Reshaping a minibinder for lumazine synthase, one edit at a time

Our target was 6,7-dimethyl-8-ribityllumazine synthase from Bacteroidota, and this is the chain, or possibly one domain of it: MRIAIIEAAYYKEISAALHSGVINTLREDYGIKASSITTYSVTGAYELPLVAKWALDSKQFDGIIALGCVIKGQTDHDTYINQSVFHHFTMLALDYGKPIINGVLTTNTKDQAWARAGGNYSVERKSHKGEDCAHALMEMIQLKSKLT

The binder we started from was a 73-residue minibinder: GPVPLTKEEAQAFFLAQIRQMARDEDVDVELVEFVLGFLLDYLKRRGLDDEETRREGWRIFDDFKARVERRAR

The predicted pose of the binder on its target:
Amino acid sequence: MRIAIIEAAYYKEISAALHSGVINTLREDYGIKASSITTYSVTGAYELPLVAKWALDSKQFDGIIALGCVIKGQTDHDTYINQSVFHHFTMLALDYGKPIINGVLTTNTKDQAWARAGGNYSVERKSHKGEDCAHALMEMIQLKSKLT
Amino acid sequence: GPVPLTKEEAQAFFLAQIRQMARDEDVDVELVEFVLGFLLDYLKRRGLDDEETRREGWRIFDDFKARVERRAR
């Protein structure tokens, strides 16, 4: 089993925290070896659908986790990025028959993004988005094996 | 090349993607509604929809919307 993580690392520290949550969950909860996980980095979230398509075309991966962080109000593009990412990831997953988990955070503030990446919990407590994505990916891979 | 999905596989992937999206209570309700509507139309154009899948997609959205509205109170 091989997994691609594709990440938009514009917010480097938040991206690293999301990535760590994915890696730790896949390794500790599912026994996935580090050699079975490949990470690709780009700067912006709007680049992620193309990287996902390239990863799918390589035929090396059973599933993809996309990570990123979009803070609302930074540009007028935040709504477009959200629509593009959701739309294209679902279309690609359907076309290739492989799960793509959308782990791109969209929050109003950087503190809200940190609350989803294992940071300070003085704000309302939330699950770690990277961990949630790892569980979601493994659930989808398991579902596919039952249906095929 | 891609392995063609059966109709059942495509429907299961679609619903799982919507469930995953709907777990994130920080996403705008209107964005999720727009994406769901667009993706259901995509399934229909591909001949991959049915009434059960459409109903379940909107049920997932309705549950999500209710959770977001309770949290905002």
């Amino acid at each position: 089993m091989r997994i691609a993580i594709i990440e938009a690392a514009y917010y480097k520290e938040i991206s690293a925290a999301l990535h760590s949550g994915v890696i730790n969950t896949l390794r500790e909860d599912y026994g996935i070896k580090a050699s079975s996980i490949t990470t690709y980095s780009v700067t912006g979230a709007y680049e992620l659908p193309l990287v996902a398509k390239w990863a799918l075309d390589s035929k090396q991966f059973d599933g993809i986790i996309a990570l990123g962080c979009v803070i609302k109000g930074q540009t007028d593009h935040d709504t477009y990025i959200n629509q593009s990412v959701f739309h294209h990831f679902t279309m690609l997953a359907l076309d290739y028959g492989k799960p793509i988990i959308n782990g791109v955070l969209t929050t109003n503030t950087k503190d809200q993004a940190w609350a989803r990446a294992g940071g300070n919990y003085s704000v309302e407590r939330k699950s770690h988005k990277g961990e949630d994505c790892a569980h979601a990916l493994m659930e989808m891979i398991q579902l596919k094996s039952k249906l095929t | 090349g891609p392995v063609p999905l059966t109709k059942e596989e495509a429907q299961a992937f679609f619903l799982a993607q919507i469930r995953q999206m709907a777990r994130d209570e920080d996403v705008d309700v209107e964005l999720v509604e727009f994406v769901l509507g667009f993706l259901l139309d995509y399934l229909k154009r591909r001949g991959l929809d049915d009434e059960e899948t459409r109903r379940e997609g909107w049920r997932i959205f309705d549950d999500f919307k209710a959770r977001v509205e309770r949290r905002a109170r």

Every structure and every change in binding I describe was computed, and none was measured at the bench.

The first mutant carried two edits, F14Y in helix 1 and D26G in the loop after it. With both on the binder, predicted affinity decreased relative to the template, which is my word for the best design so far, here the starting one. The binder's Phe14 had only grazed the target's Leu94, while its Asp26 formed a salt bridge with the target's Lys126. Glycine has no charge to offer that lysine, which may have hurt, but the mutant's pose was too uncertain to read and the edits can't be separated. The template stayed.

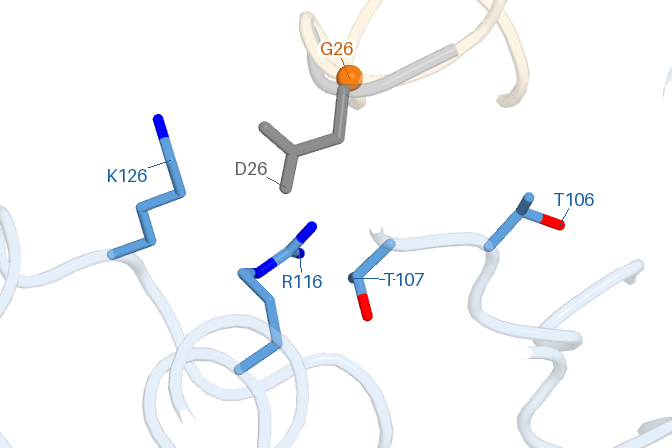
Close-up of D26G, with the old side chain in gray, the new one in orange and target residues Thr106, Thr107, Arg116 and Lys126 in blue. Each close-up shows one of several predicted models, with close polar atoms joined by dashes; the text follows the consensus of the predictions, so the two can differ.

Next came F13Y in helix 1 together with L31F in helix 2. As far as binding the target went, the pair was predicted to be detrimental. In the template, Phe13 packed against the target's Gly97, Met140 and Lys144, and Leu31 against its Asn82, Gln83 and Phe86. The mutant had no reliable pose, so its contacts can't tell us which edit did the harm. Neither was kept.

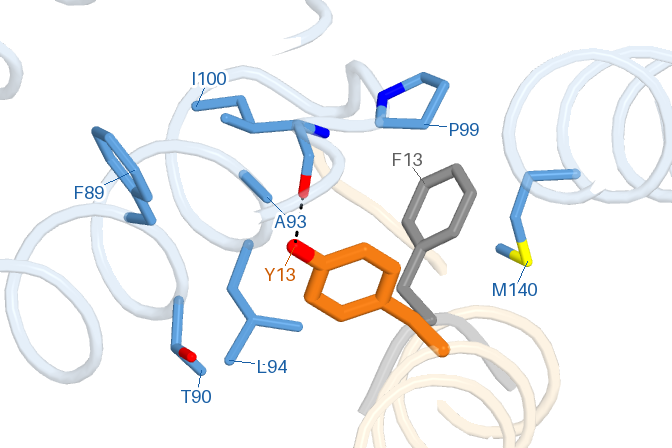
Close-up of F13Y, with target residues Phe89, Thr90, Ala93, Leu94, Pro99, Ile100 and Met140.

The next mutant took L31F alone. Introduce it, and what we got was a predicted decline in binding. So this edit was unfavorable by itself, though that doesn't clear F13Y. Phenylalanine is bulkier than leucine and may have fitted poorly beside the target's Asn82, Gln83 and Phe86. Again the model gave no dependable placement to check that against, and leucine stayed.

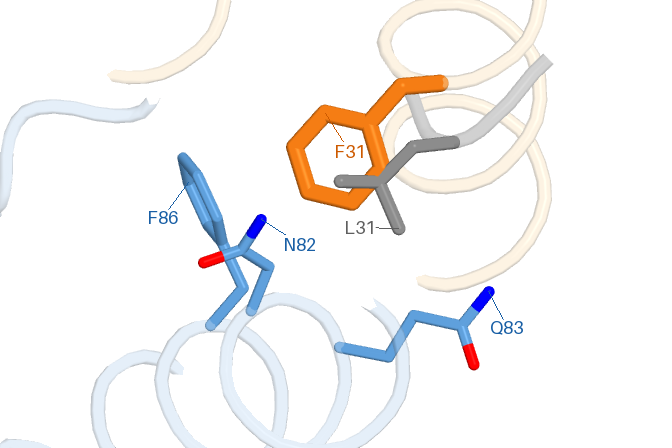
Close-up of L31F, with target residues Asn82, Gln83 and Phe86.

Then A16I, in the middle of helix 1. Were the binder to take on this edit, the predicted result would be essentially no change in binding. Ala16 had packed on the target's Met140; Ile16 reached Ala136 and Glu139 as well. But the whole pose shifted, and elsewhere the binder lost Glu9's packing on Thr148, Gln20's packing on Ile101 and Arg23's salt bridge with Glu139. The larger side chain's gains were probably offset by those losses. The template kept its alanine.

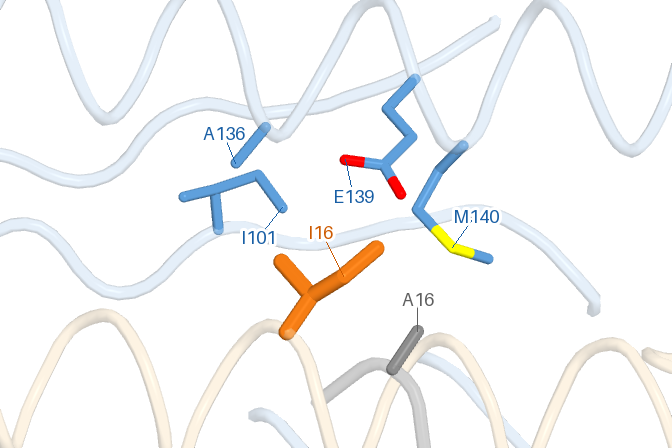
Close-up of A16I, with target residues Ile101, Ala136, Glu139 and Met140.

Back to position 13, this time with F13W. In the event of this edit, affinity for the target was predicted to decrease. Phe13 had been sitting against the target's Gly97, Met140 and Lys144. Tryptophan is larger still, and perhaps too large for that space, but with no confident pose for the mutant that remains a guess. Phenylalanine stayed.

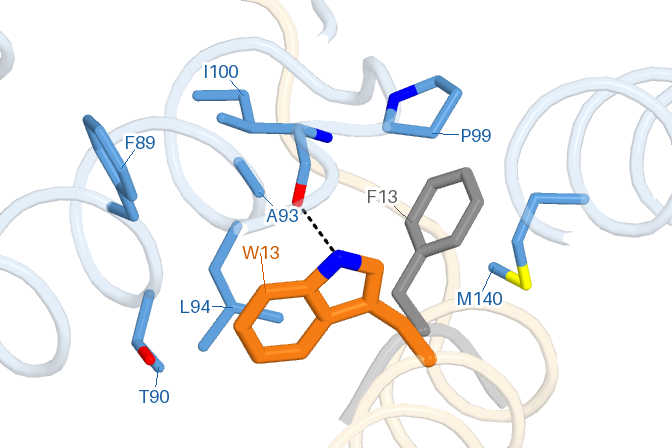
Close-up of F13W, with target residues Phe89, Thr90, Ala93, Leu94, Pro99, Ile100 and Met140.

The next mutant paired Q17M in helix 1 with V35L in helix 2. Swap in both, and the binder ended up, by prediction, a far stronger binder. Gln17 had packed on the target's Thr90, its side chain hydrogen-bonding to the backbone of Ile100. Met17 gave that up and packed on Leu94. Leu35 kept Val35's contact with Phe86 and added His87. Nearby, Ala12 gained Leu147 and Gln20 gained Met140, while Leu5 lost Leu94, Glu9 lost Thr148 and Gln20 lost Ile101. More nonpolar surface facing a largely nonpolar patch is a likely reason, but the edits arrived together and share the credit. Both went into the template.

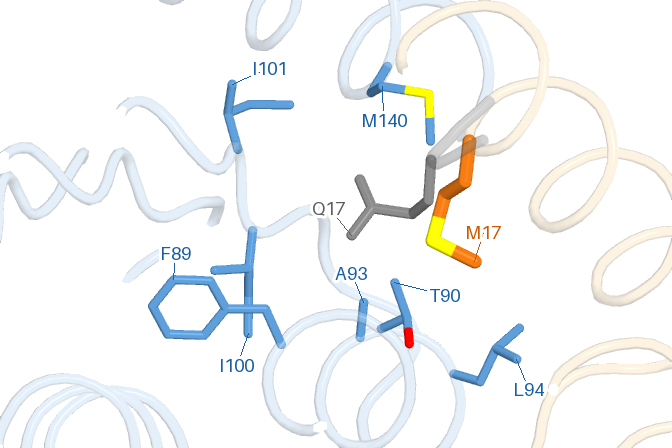
Close-up of Q17M, with target residues Phe89, Thr90, Ala93, Leu94, Ile100, Ile101 and Met140.

On that new template we returned to helix 1 with A16G. With glycine on the binder, predicted affinity decreased sharply relative to the template. Ala16 had packed on the target's Met140, and Gly16, lacking a side chain, hardly reached it. Ala12 also lost Leu147, Phe13 lost Ala93 and Gln20 lost Met140, although Leu5 regained Leu94, Phe13 picked up Lys144 and Tyr42 picked up Met91. The missing methyl group probably mattered, but these contacts don't fully account for so large a drop. Alanine stayed.

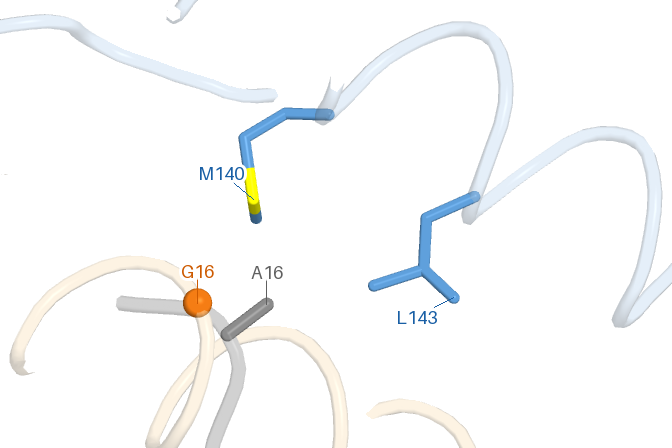
Close-up of A16G, with target residues Met140 and Leu143.

The following mutant combined Q20N in helix 1 with Y42F in helix 2. As far as binding the target went, the combination was predicted to be detrimental. Gln20's side chain had hydrogen-bonded to the backbone of the target's Ala136 while packing on Ala136 and Met140; the shorter Asn20 kept only Met140. Phe42 still packed on Leu94, but without tyrosine's hydroxyl it lost the hydrogen bond to Asp95. Lost polar contacts may explain the decline, though not which edit cost more. Neither was carried forward.

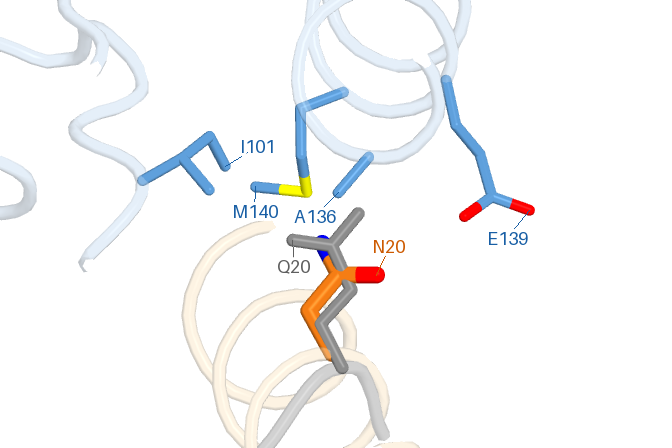
Close-up of Q20N, with target residues Ile101, Ala136, Glu139 and Met140.

Then F34T in helix 2. Introduce it, and what we got was a prediction of about the same binding. Phe34 had packed on the target's Gln83, which Thr34 scarcely touched. Leu31 lost Phe86, and Phe38 lost His87 and Met91. Against that, Phe14 gained Leu94 and Tyr42 gained Met91, while Arg71 moved close to the like-charged Lys126. The contacts don't clearly explain why this came out even. The template kept phenylalanine.

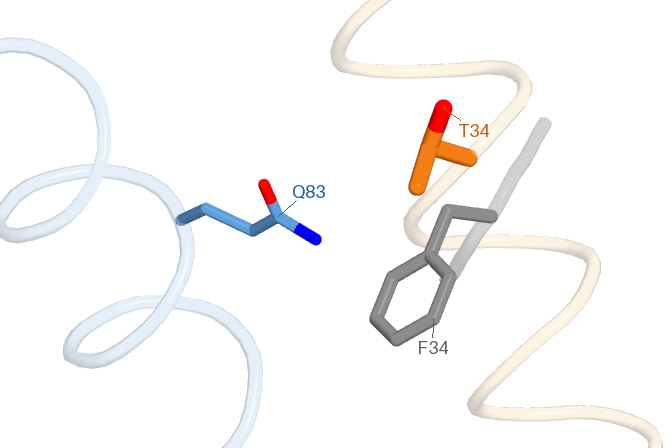
Close-up of F34T, with target residue Gln83.

In the loop after helix 1, we tried D24N. Were the binder to take on this edit, the predicted result would be little or no change in binding. Asp24 had formed salt bridges with the target's Arg116 and Lys129; uncharged Asn24 made neither and came only loosely near Lys129. That charge pairing was apparently worth little overall. Still, aspartate stayed.

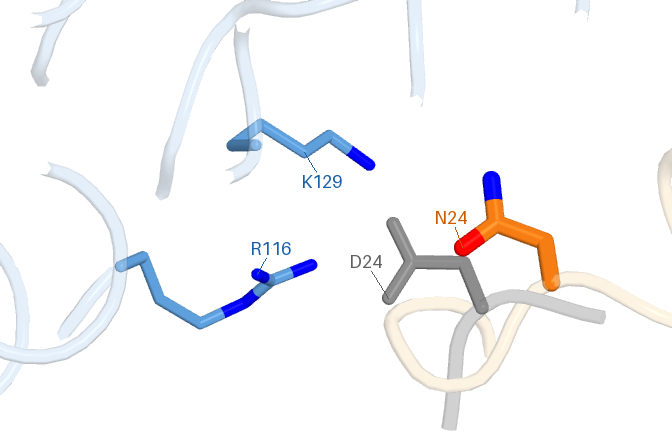
Close-up of D24N, with target residues Arg116 and Lys129.

F13Y came back, now alone and on the improved template. In the event of this edit, affinity for the target was predicted to decrease. Here Phe13 packed on the target's Ala93, Leu94, Gly97, Lys98, Pro99 and Met140. Tyr13's side chain gained a hydrogen bond to the backbone of Gly97 and packing on Lys144, but kept only Gly97 and Met140 of the old set. Leu5 gained Leu94 and Tyr42 gained Met91, while Gln20 lost Met140. The added polar hydroxyl probably cost more packing than its hydrogen bond repaid. Phenylalanine stayed.

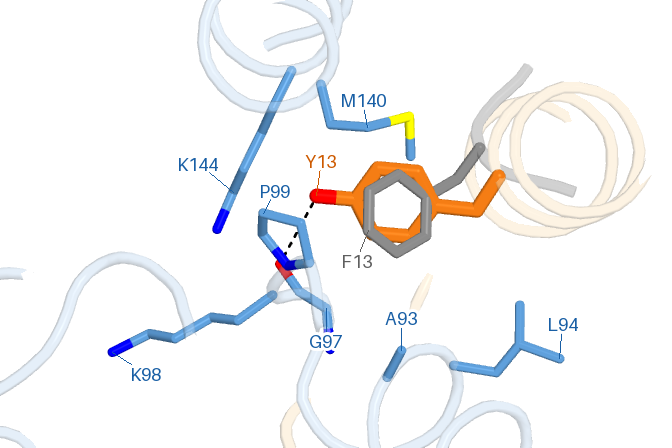
Close-up of F13Y, with target residues Ala93, Leu94, Gly97, Lys98, Pro99, Met140 and Lys144.

At position 20, in helix 1, the edit was Q20M. Swap it in, and the binder ended up, by prediction, a weaker binder. Met20 kept its packing on the target's Ala136 and Met140 and added Ile101, yet it couldn't replace the glutamine side chain's hydrogen bond to the backbone of Ala136. Losing that polar contact is the likeliest cost. The template kept glutamine.

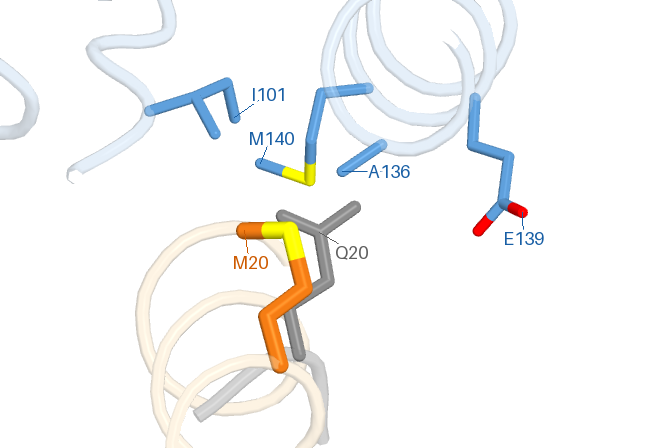
Close-up of Q20M, with target residues Ile101, Ala136, Glu139 and Met140.

The next mutant joined E9D in helix 1 to D26R in the loop. With both on the binder, predicted affinity decreased by a large margin relative to the template. Glu9 had made only light contact with the target's Leu147 and Thr148. Asp26 had salt bridges to Arg116 and Lys126, and arginine would bring positive charge toward positive charge. That repulsion is a plausible cause, but the mutant's pose wasn't trustworthy and the edits weren't separated. Both were dropped.

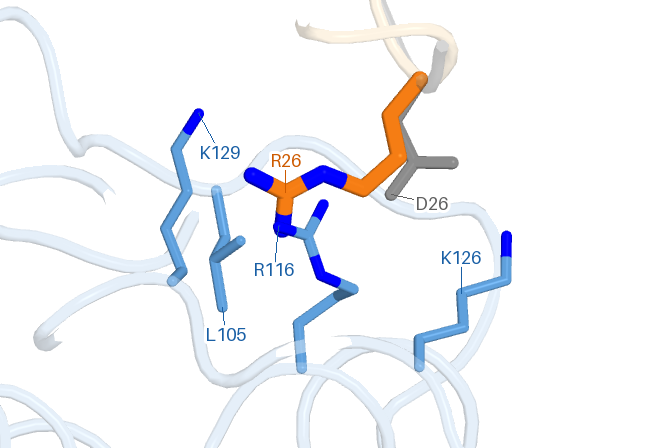
Close-up of D26R, with the variant laid onto the earlier design's pose and target residues Leu105, Arg116, Lys126 and Lys129.

F13W also returned on the improved template. As far as binding the target went, it was predicted to be strongly detrimental. Trp13 still packed on the target's Leu94, Gly97, Lys98, Pro99 and Met140, and it gained Lys144 while losing Ala93. Gln20 lost Met140, Tyr42 gained Met91, and Arg71 came close to the like-charged Lys126. With so much packing retained, the trouble may be tryptophan's sheer size. Phenylalanine held its place.

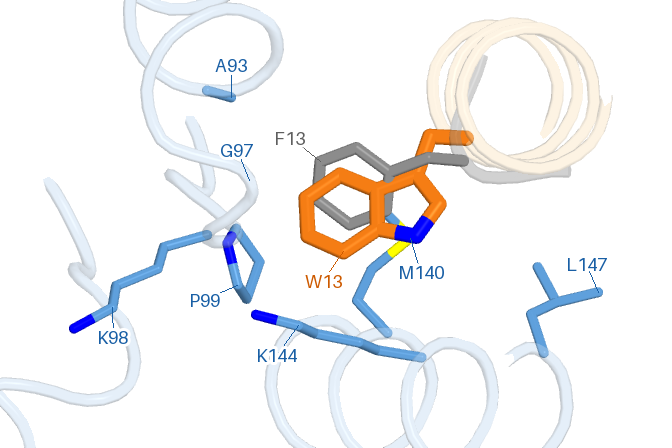
Close-up of F13W, with target residues Ala93, Gly97, Lys98, Pro99, Met140, Lys144 and Leu147.

Near the end of helix 1, we tried M21F. Introduce it, and what we got was a predicted decline in binding. Met21 had packed on the target's Phe86 and Thr90; Phe21 kept Phe86 but lost Thr90, although Tyr42 gained Met91. The bulky aromatic ring probably fitted this spot less well than slender methionine. Methionine stayed.

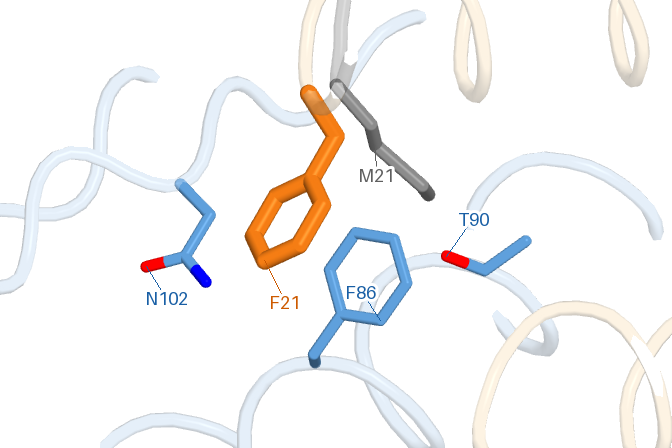
Close-up of M21F, with target residues Phe86, Thr90 and Asn102.

Position 13 once more, with F13L. Were the binder to take on this edit, the predicted result would be an improvement in binding. Leu13 packed on the target's Leu94 and Gly97, giving up Phe13's contacts with Ala93, Lys98, Pro99 and Met140. A longer contact list, then, was not the better one. Leucine is smaller yet still nonpolar, which may suit this spot. F13L joined the template.

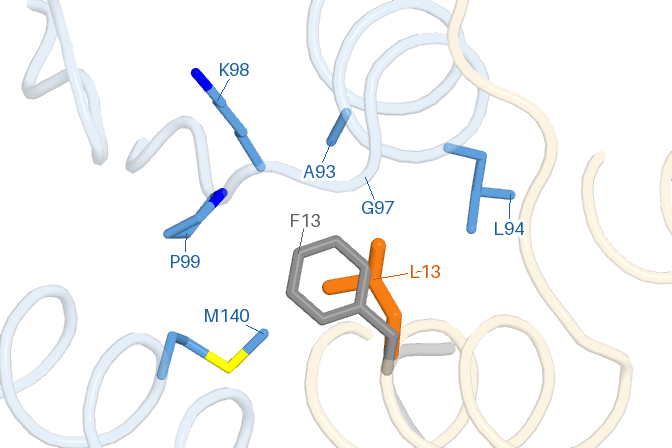
Close-up of F13L, with target residues Ala93, Leu94, Gly97, Lys98, Pro99 and Met140.

The next mutant combined P2R in the leading loop with E9Q in helix 1. In the event of both edits, affinity for the target was predicted to decrease greatly. Arg2 still packed on the target's Asp95 and Tyr96, as Pro2 had, and Gln9 packed on Leu147. What disappeared was the backbone-to-backbone hydrogen bond between the binder's Val3 and the target's Asp95. That loss may have contributed, but the two edits can't be told apart. Neither was kept.

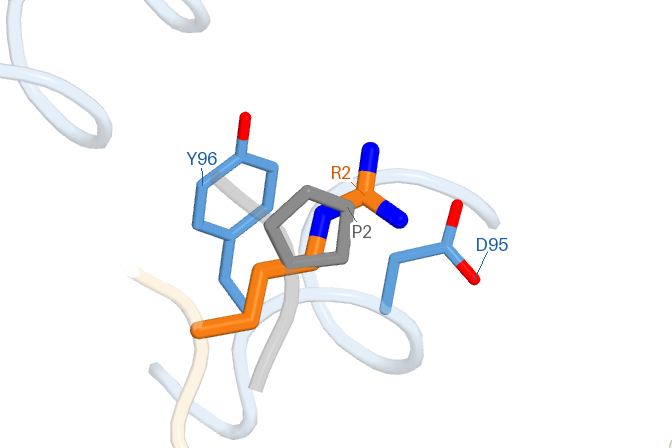
Close-up of P2R, with target residues Asp95 and Tyr96.

In helix 2, the edit was L39M. Swap it in, and the binder ended up, by prediction, a stronger binder. Met39 packed on the target's Thr90 and Leu94, just as Leu39 had. Phe38 gained Thr90, while Pro2 lost Tyr96 and Gln20 lost a hydrogen bond to Glu139. These contacts don't really explain the gain. L39M went into the template.

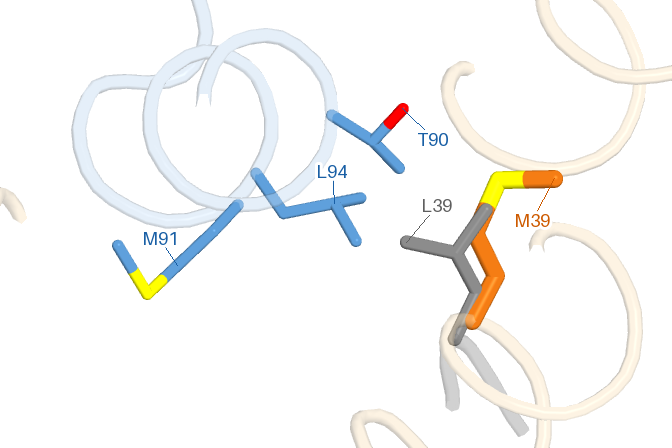
Close-up of L39M, with target residues Thr90, Met91 and Leu94.

Then came Y42R in helix 2 with F61L in helix 3. With both on the binder, predicted affinity decreased by a large margin relative to the template. Tyr42 had packed on the target's Leu94 and Asp95, with side-chain hydrogen bonds to the backbone of both and to the side chain of Asp95. Arg42 kept Leu94 and formed a salt bridge with Asp95. Phe34 lost His87, and Phe38 lost Thr90 and Met91. Gln20 regained its bond to Glu139, and Glu25 paired with Arg116 but sat near the like-charged Asp132. The new salt bridge probably didn't replace what tyrosine had offered. Position 61 had no steady target contact either way, so its share is unknown. Both edits were dropped.

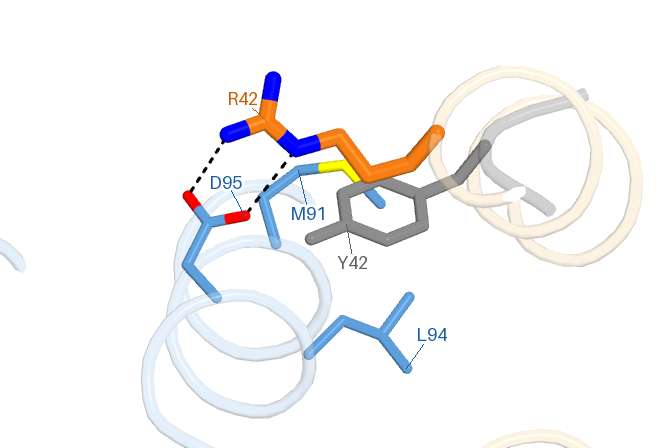
Close-up of Y42R, with target residues Met91, Leu94 and Asp95.

That left the template with F13L, Q17M, V35L and L39M as the best design overall, predicted to bind far better than the start: GPVPLTKEEAQALFLAMIRQMARDEDVDVELVEFLLGFMLDYLKRRGLDDEETRREGWRIFDDFKARVERRAR

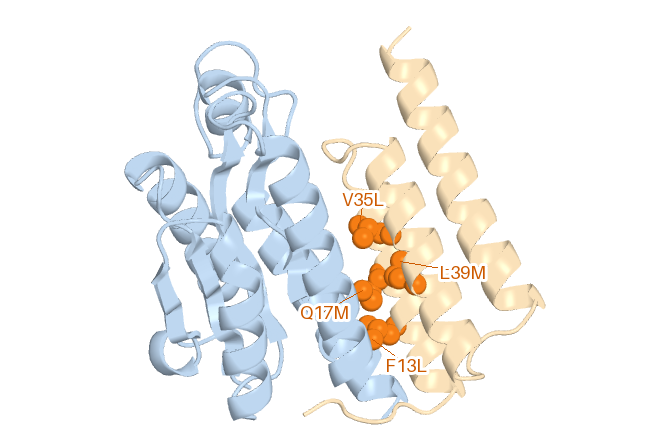
The whole final complex, with the target in pale blue, the binder in pale orange and the side chains that differ from the start as orange spheres.

So what does this target want from a binder? The predictions favor two helices presenting nonpolar side chains to the surface around the target's Phe86, His87, Thr90, Leu94 and Met140. At position 13 they favor leucine over phenylalanine, and disfavor tyrosine and tryptophan. At 16 they favor a small side chain rather than none: isoleucine brought no gain, and glycine was costly. At 17 and 35 they favor methionine and leucine, as a pair. Methionine is also favored at 21 over phenylalanine, and at 39 over leucine. At 31, leucine looked better than phenylalanine.

A few polar contacts seem worth protecting. Glutamine at 20 is favored for its reach to the backbone of Ala136, and tyrosine at 42 for its hydrogen bonds around Leu94 and Asp95, though both edits at 42 came with a partner. Negative charge at 26 suits the target's Arg116 and Lys126, again with the caution that it was only ever changed in company. Position 24 tolerated losing its charge, and position 34 tolerated threonine.

What the predictions advise against is extra aromatic bulk at 13, 21 and 31, glycine at 16, and trading away the hydrogen bond at 20 for more nonpolar packing.